A lone lysine, sharing a patch of β-strands and loops with several glutamates, is the most distinctive residue of this site on a YtkA-like domain-containing protein from unclassified Gammaproteobacteria. The binder is a nanobody of 113 residues. All structures and binding effects described here come from model predictions, and none is an experimental measurement.

Target sequence: MLKKFVVLFFISSTCASAQSIAPNLETISQHGYIIKIFSELSPITINNIHNWIINIEDSNYNPISDLTINVYGGMPVHSHGLPTNPKVTSQILPGVYKLEGIKFHMAGEWEIVMEIKKDNSTDIAKIIFDIK

Starting nanobody: EVQLVESGGGVVQPGGSLRLSCVASRISFSLSDMAWYRQTPGNQRDWLATIDSDGDTFYADSVKGRFTVSRDNAKNTVYLQMNSLRPEDTALYYCRDNSRAYWGQGTLVTVSS

Predicted starting complex, target first:
Amino acid sequence: MLKKFVVLFFISSTCASAQSIAPNLETISQHGYIIKIFSELSPITINNIHNWIINIEDSNYNPISDLTINVYGGMPVHSHGLPTNPKVTSQILPGVYKLEGIKFHMAGEWEIVMEIKKDNSTDIAKIIFDIK
Amino acid sequence: EVQLVESGGGVVQPGGSLRLSCVASRISFSLSDMAWYRQTPGNQRDWLATIDSDGDTFYADSVKGRFTVSRDNAKNTVYLQMNSLRPEDTALYYCRDNSRAYWGQGTLVTVSS
């Protein structure tokens, strides 16, 4: 599981150009933080519980450590959220967080909202994407 | 195909003002956090400002007080008002739909005496 995800991450750094592993999803927080999502499932398919790796950097590409990250989701067209309650369970490396237990139960347009807290500061990032 | 198209760039003297526009086709911005960036040759793109779907705004320290981001969802357009321009503001300016990860094409701003 994690081994497969880590192998993809490291394989891109060994043989190809420095940017050959692309994130499955990406966004920028309201305060300008760069957020890249690497999904255990590629492509992301419905009805499969899985994990994400969340990489968070400031605008100078410095990793941002010791964040509290809460993840919410839903479909803008429908009146329901995620079928699970995914949680960030660990910081694997500086600026690298593991989100466990995400699942998408319907095809269509999804919105994921990340509430990112450090000290007294709260930042928000939003990802809008389609699941087939 | 989704397109974000910036306009309003040009040549201006130091201390001058410019207003940039970014219009989208094929998608609505109404749910998205929209942002402005700039880039000089050989450097990475620098974040300048964000406006969220509710209209709340956020700025990099380098532009606070001089630049103002705004949006008109009915026109599917985001604006960047740039005042008190300096030679170091010379760059390609990009808009981005941060929520969907779409980049615009860029518009050139030159601040030159």

Residues are numbered sequentially along each chain, without an antibody numbering scheme. In the starting model, the binder's CDR3 lies against the target strands carrying E26 to I28 and K126 to I128. CDR2 meets target Q30, H31 and K126, CDR1 reaches target P76 and K126, and the framework touches target H31, G32 and Y61. Each variant is compared with the reference, meaning the best design up to that point, beginning with the starting nanobody.

What does A101E do in the binder's CDR3?

Result: It is strongly disfavored by the calculation. A101 rests against target E26, whereas the glutamate variant cannot be placed reliably on the target. A longer, negatively charged side chain beside another carboxylate probably brings both crowding and repulsion.

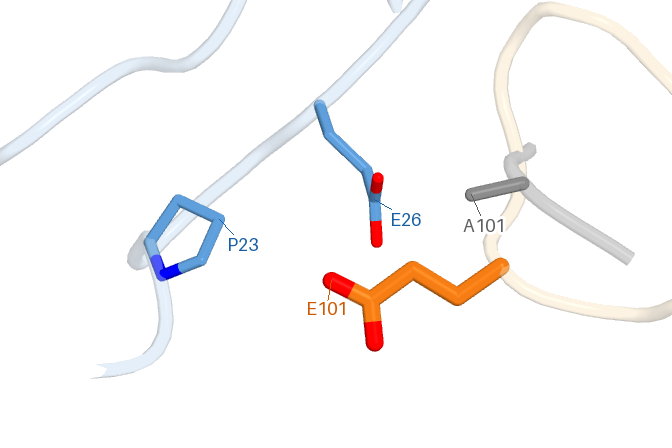
A101E laid onto the reference pose near target P23 and E26, with the old side chain gray, the new one orange and target residues blue. Only one of the repeated predictions is pictured each time, with dashes for its possible hydrogen bonds; the discussion ignores those that don't recur across predictions.

How does R96P, also in CDR3, compare?

Result: The variant is much less likely to bind, by the model. R96 forms a salt bridge with target E26, and with proline no dependable binding arrangement emerges. Proline removes the positive charge and restricts the backbone, and either could be responsible.

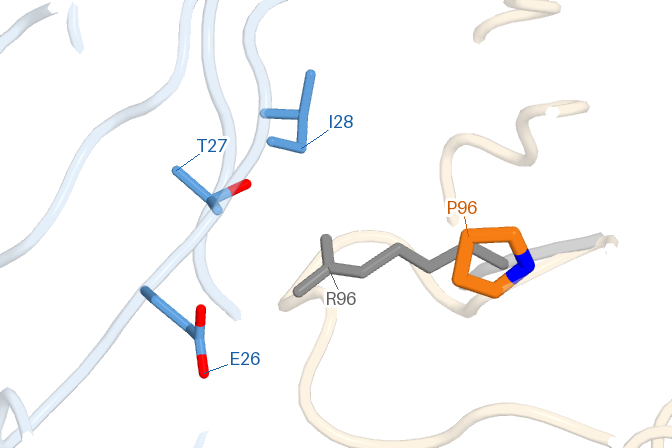
R96P laid onto the reference pose, with target E26, T27 and I28.

What happens with L31N+D33N in CDR1?

Result: The pair is predicted to weaken binding. N31 keeps the backbone hydrogen bond to target K126 but loses the leucine's contact with target P76. N33, like the aspartate it replaces, only grazes target Q30, I124 and K126. Losing a nonpolar contact is a plausible cause, although removing the charge at 33 may also matter.

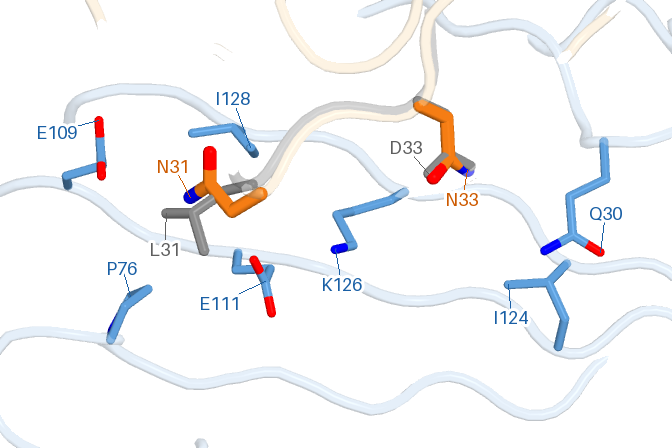
L31N+D33N, with target Q30, P76, E109, E111, I124, K126 and I128.

How does the model respond to S99W in CDR3?

Result: It predicts much weaker binding. S99 nestles against target K126 and I128, hydrogen bonding to the K126 backbone and pairing its own backbone with that of I128. The tryptophan variant has no trustworthy placement, which suggests that a large ring does not fit where the two main chains come so close.

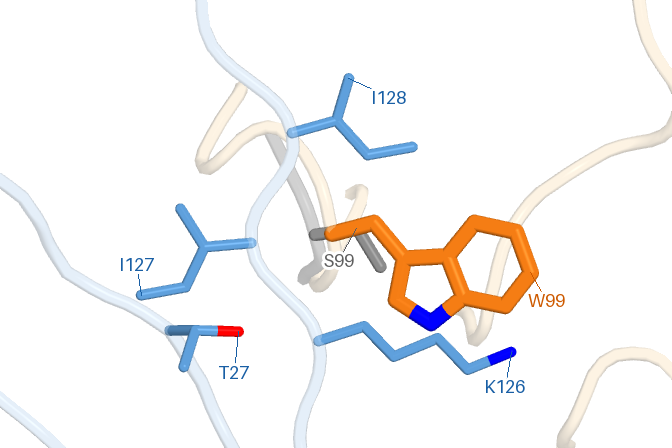
S99W, with target T27, K126, I127 and I128.

What is the effect of N98G+A101G in CDR3?

Result: This variant is favored by the calculation and becomes the reference. G98 retains the backbone hydrogen bond to target T27 while giving up the asparagine's contact with target I28, and G101 now only brushes target E26. Elsewhere, binder R45 gains a backbone hydrogen bond to target Y61, W47 reaches target S59 and R96 meets target I28, while S99 loses its packing against target K126. Trimming the side chains may let the nanobody settle more comfortably, but this comparison cannot divide the credit between the two glycines.

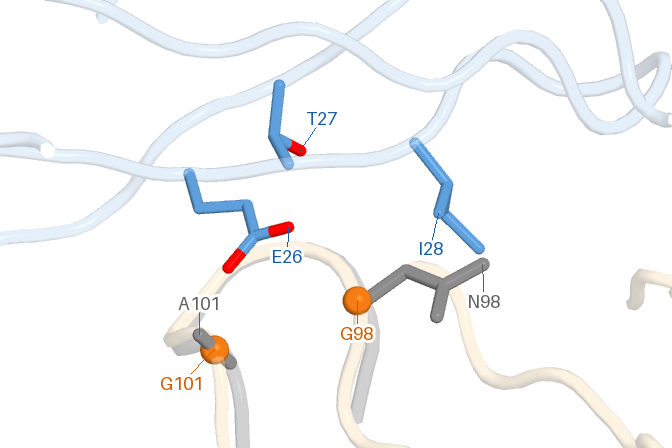
N98G+A101G, with target E26, T27 and I28.

How does G98T fare in the same loop?

Result: It is less likely to bind, by the model. T98 keeps the backbone hydrogen bond to target T27 and adds contact with target I28. Binder Y37 also reaches I28, and S99 again leans on target K126. These extra contacts do not explain the outcome; perhaps the loop prefers a backbone shape that comes more easily to glycine.

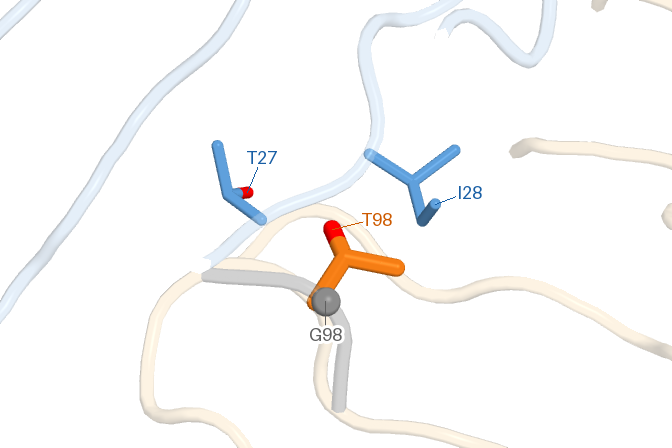
G98T, with target T27 and I28.

What follows from R96N in CDR3?

Result: The substitution is predicted to weaken binding. Arginine bridges to target E26 and lies against target I28, while the short, neutral asparagine loses the salt bridge and scarcely reaches I28. New packing of binder Y37 against I28 and D52 against target Q30 does not appear to compensate. Together with R96P, this points to a role for the long, positive side chain.

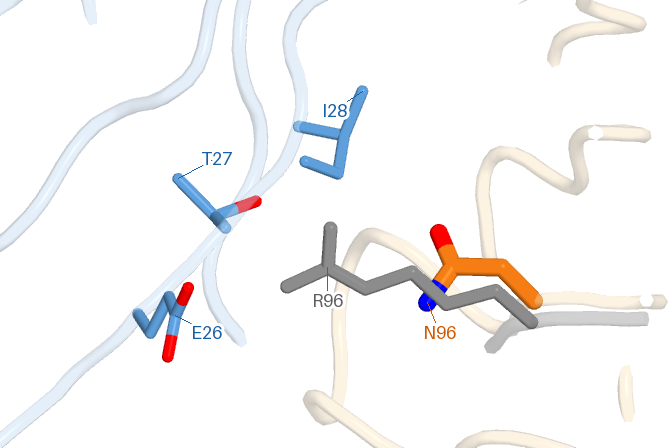
R96N, with target E26, T27 and I28.

What about L31I+F58A, spanning CDR1 and CDR2?

Result: The calculation disfavors this pair by a wide margin. In the reference, L31 touches target P76 and hydrogen bonds through its backbone to target K126, while F58 covers target Q30 and H31. The variant's position on the target is uncertain. Removing an aromatic ring is the more drastic change, but isoleucine's different branching could contribute too.

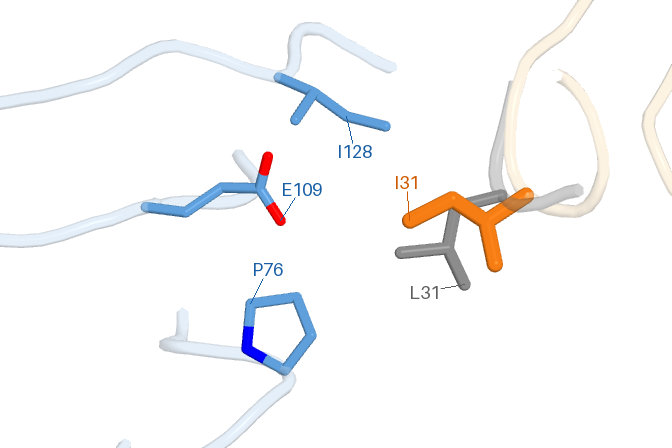
The L31I substitution, with target P76, E109 and I128.

What does S53D do in CDR2?

Result: It is predicted to strengthen binding, and it joins the two glycines in the reference. The serine's hydrogen bond to target K126 becomes a salt bridge. Aspartate is still short enough for the position, and adding an opposite charge to an existing polar contact is the likely source of the gain.

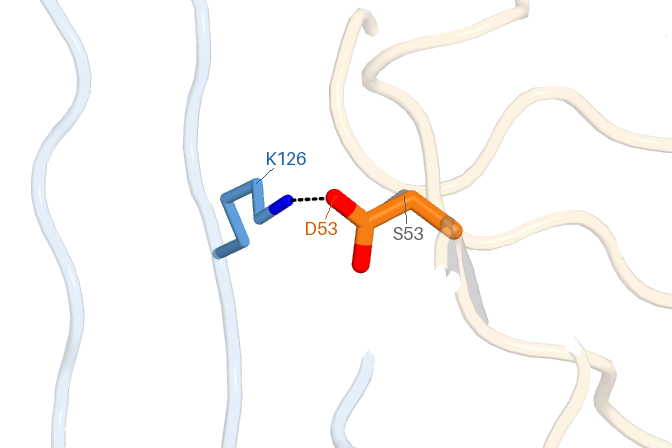
S53D, with target K126.

How does G98N, which restores the starting residue in CDR3, compare?

Result: The variant is far less likely to bind, by the model. N98 holds the backbone hydrogen bond to target T27 and regains contact with target I28. However, binder R45 loses its hydrogen bond to target Y61, W47 leaves target S59, and R96 loses its salt bridge with target E26. This single substitution shows that glycine at 98 matters in the current design, possibly because a side chain there shifts how the whole nanobody sits.

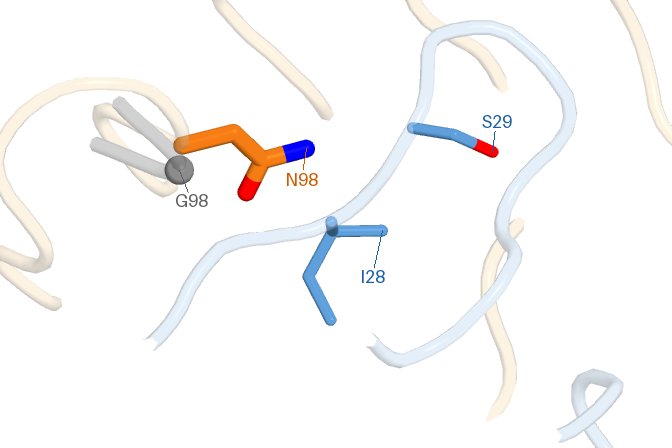
G98N, with target I28 and S29.

What is the effect of D52N in CDR2?

Result: The calculation favors it, so N52 is carried into the reference. D52 hydrogen bonds to target Q30, whereas N52 simply lies against that residue. The contacts alone do not account for the improvement. One possibility is that a neutral amide is easier to accommodate next to the binder's newly acidic D53.

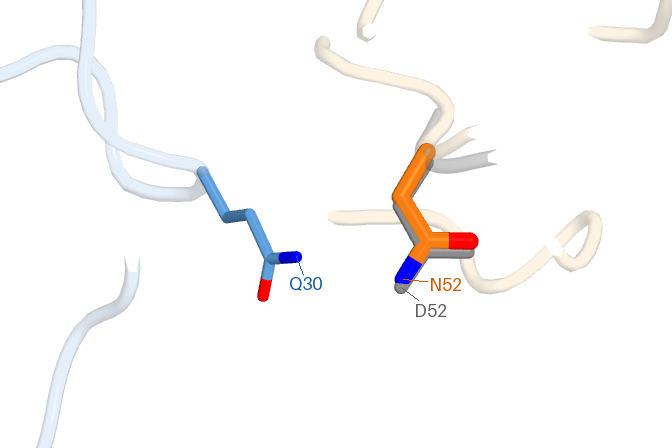
D52N, with target Q30.

How does R96N+G98S fare in CDR3?

Result: Predicted binding is much weaker. N96 loses the salt bridge with target E26 and makes only glancing contact with target I28. S98 keeps the backbone hydrogen bond to target T27 and also touches I28. Additional hydrogen bonds, from binder D33 to target Q30 and from S99 to the target K126 backbone, do not rescue the variant, nor does binder Y37 meeting I28. The outcome fits the earlier results at both positions, although serine's own share is unknown.

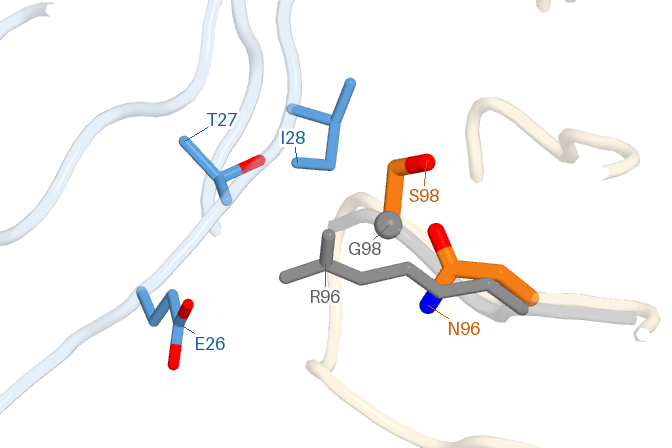
R96N+G98S, with target E26, T27 and I28.

What happens with G98K+R100E in the same loop?

Result: This pair is heavily disfavored by the calculation. In the reference, the G98 backbone bonds to target T27, while R100 forms a salt bridge with target E109 and rests on target I128. The model finds no convincing way to seat the variant. Lysine adds bulk where glycine has been preferred, and glutamate turns an attraction to E109 into a likely repulsion, so either substitution could be at fault.

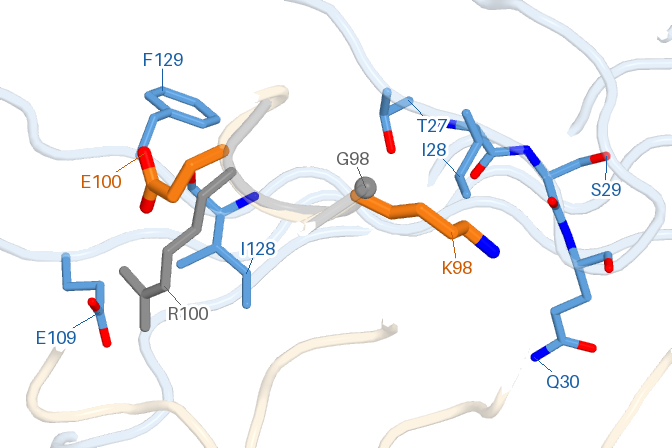
G98K+R100E laid onto the reference pose, with target T27, I28, S29, Q30, E109, I128 and F129.

How does the model respond to T50Y in CDR2?

Result: The variant is judged much less likely to bind. T50 sits against target Q30 and hydrogen bonds to its backbone. Tyrosine spreads across target I28, S29 and Q30 but lacks that bond. Binder D33 gains a salt bridge with target K126, and Y37 and W47 both meet target I28. The broader contact seems a poor exchange for a small, well-placed hydroxyl, and the ring may push the interface out of its preferred alignment.

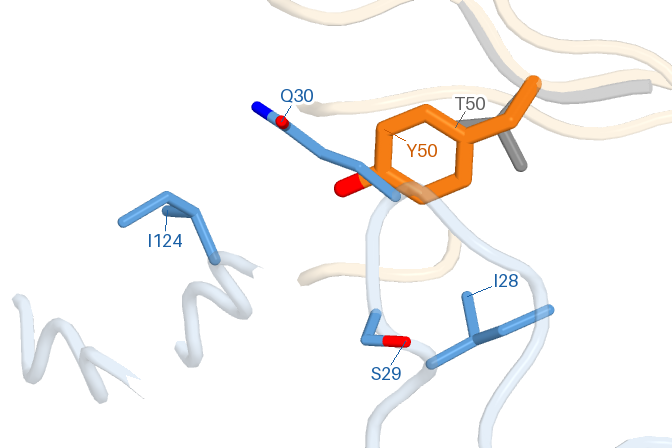
T50Y, with target I28, S29, Q30 and I124.

What follows from G101D in CDR3?

Result: It is predicted to weaken binding. Glycine hardly meets target E26, but aspartate presses against it, bringing like charges together. Binder S99 gains a hydrogen bond to the target K126 backbone, apparently too little to offset this. As with A101E, repulsion from E26 is the probable explanation.

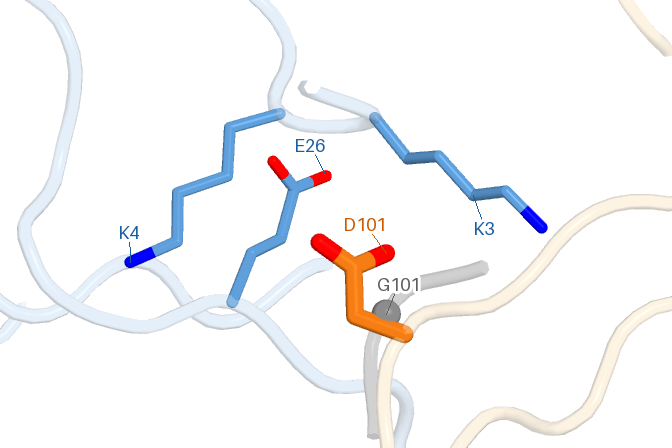
G101D, with target K3, K4 and E26.

What about F58L+G101D, spanning CDR2 and CDR3?

Result: The calculation strongly disfavors the combination. The reference has F58 against target Q30 and H31 and G101 just within reach of target E26, while the variant yields no reliable complex. G101D alone carried a smaller penalty, so leucine probably adds to it, perhaps because it cannot reproduce the flat face of phenylalanine.

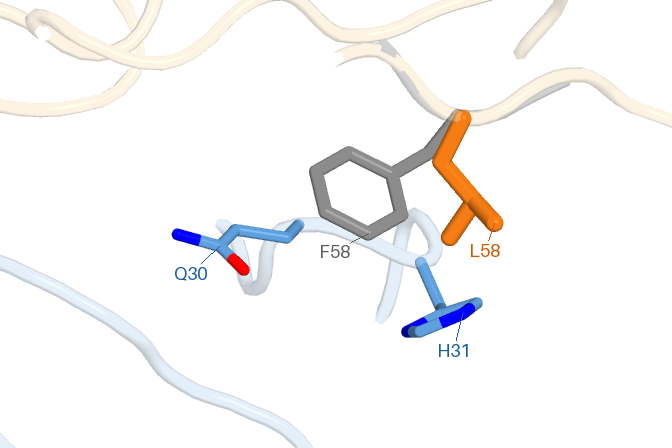
The F58L substitution laid onto the reference pose, with target Q30 and H31.

What does S32G+F58P do in CDR1 and CDR2?

Result: A large loss of binding is predicted. S32 makes only faint contact with target I128, whereas F58 lies against target Q30 and H31. The variant cannot be positioned with confidence. Proline removes the ring and may distort the binder's strand, although added flexibility from G32 cannot be excluded as a cause.

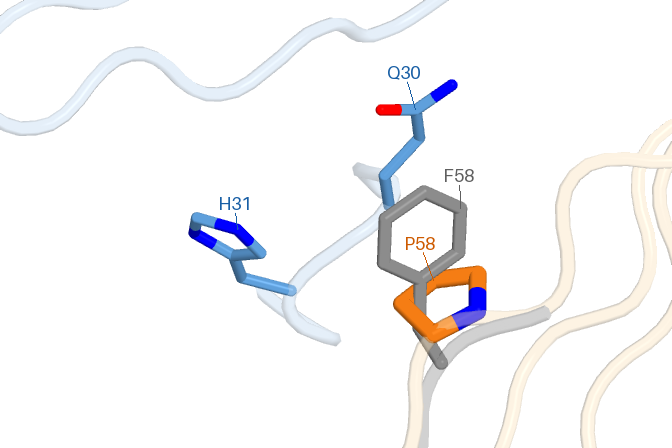
The F58P substitution, with target Q30 and H31.

The best design overall carries D52N+S53D+N98G+A101G. It is far more likely to bind than the starting nanobody, by the model, and its interface is predicted with confidence.

Final nanobody: EVQLVESGGGVVQPGGSLRLSCVASRISFSLSDMAWYRQTPGNQRDWLATINDDGDTFYADSVKGRFTVSRDNAKNTVYLQMNSLRPEDTALYYCRDGSRGYWGQGTLVTVSS

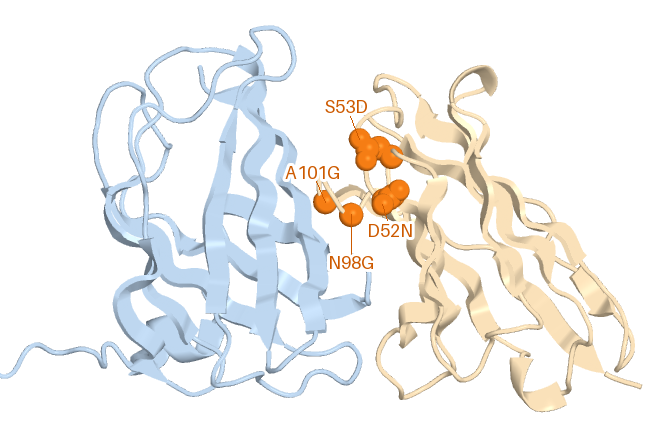
The whole final complex, with the target pale blue, the binder pale orange and side chains that differ from the start shown as orange spheres.

For this target, the predictions favor a compact CDR3 that brings its backbone close to target T27 and I128. Binder position 98 does best as glycine, and 99 suits a small residue such as serine. Charges should complement their partners: binder R96 with target E26, D53 with target K126, and R100 with target E109, though R100 was changed only as part of a pair. Position 101, beside target E26, is best kept small and uncharged.

Around target Q30 and H31, the calculations favor a small hydroxyl side chain at binder 50 and a neutral amide at 52. They also support keeping the aromatic F58 there and L31 against target P76, with the caution that both were altered only alongside other substitutions. Framework Q44, R45 and W47 complete the modelled interface around target Y61, H31, G32 and S59, but were not varied. The changes to avoid are acids at binder 101, large rings at 50 or 99, side chains at 98, and loss of the arginine at 96, even when they bring extra contacts.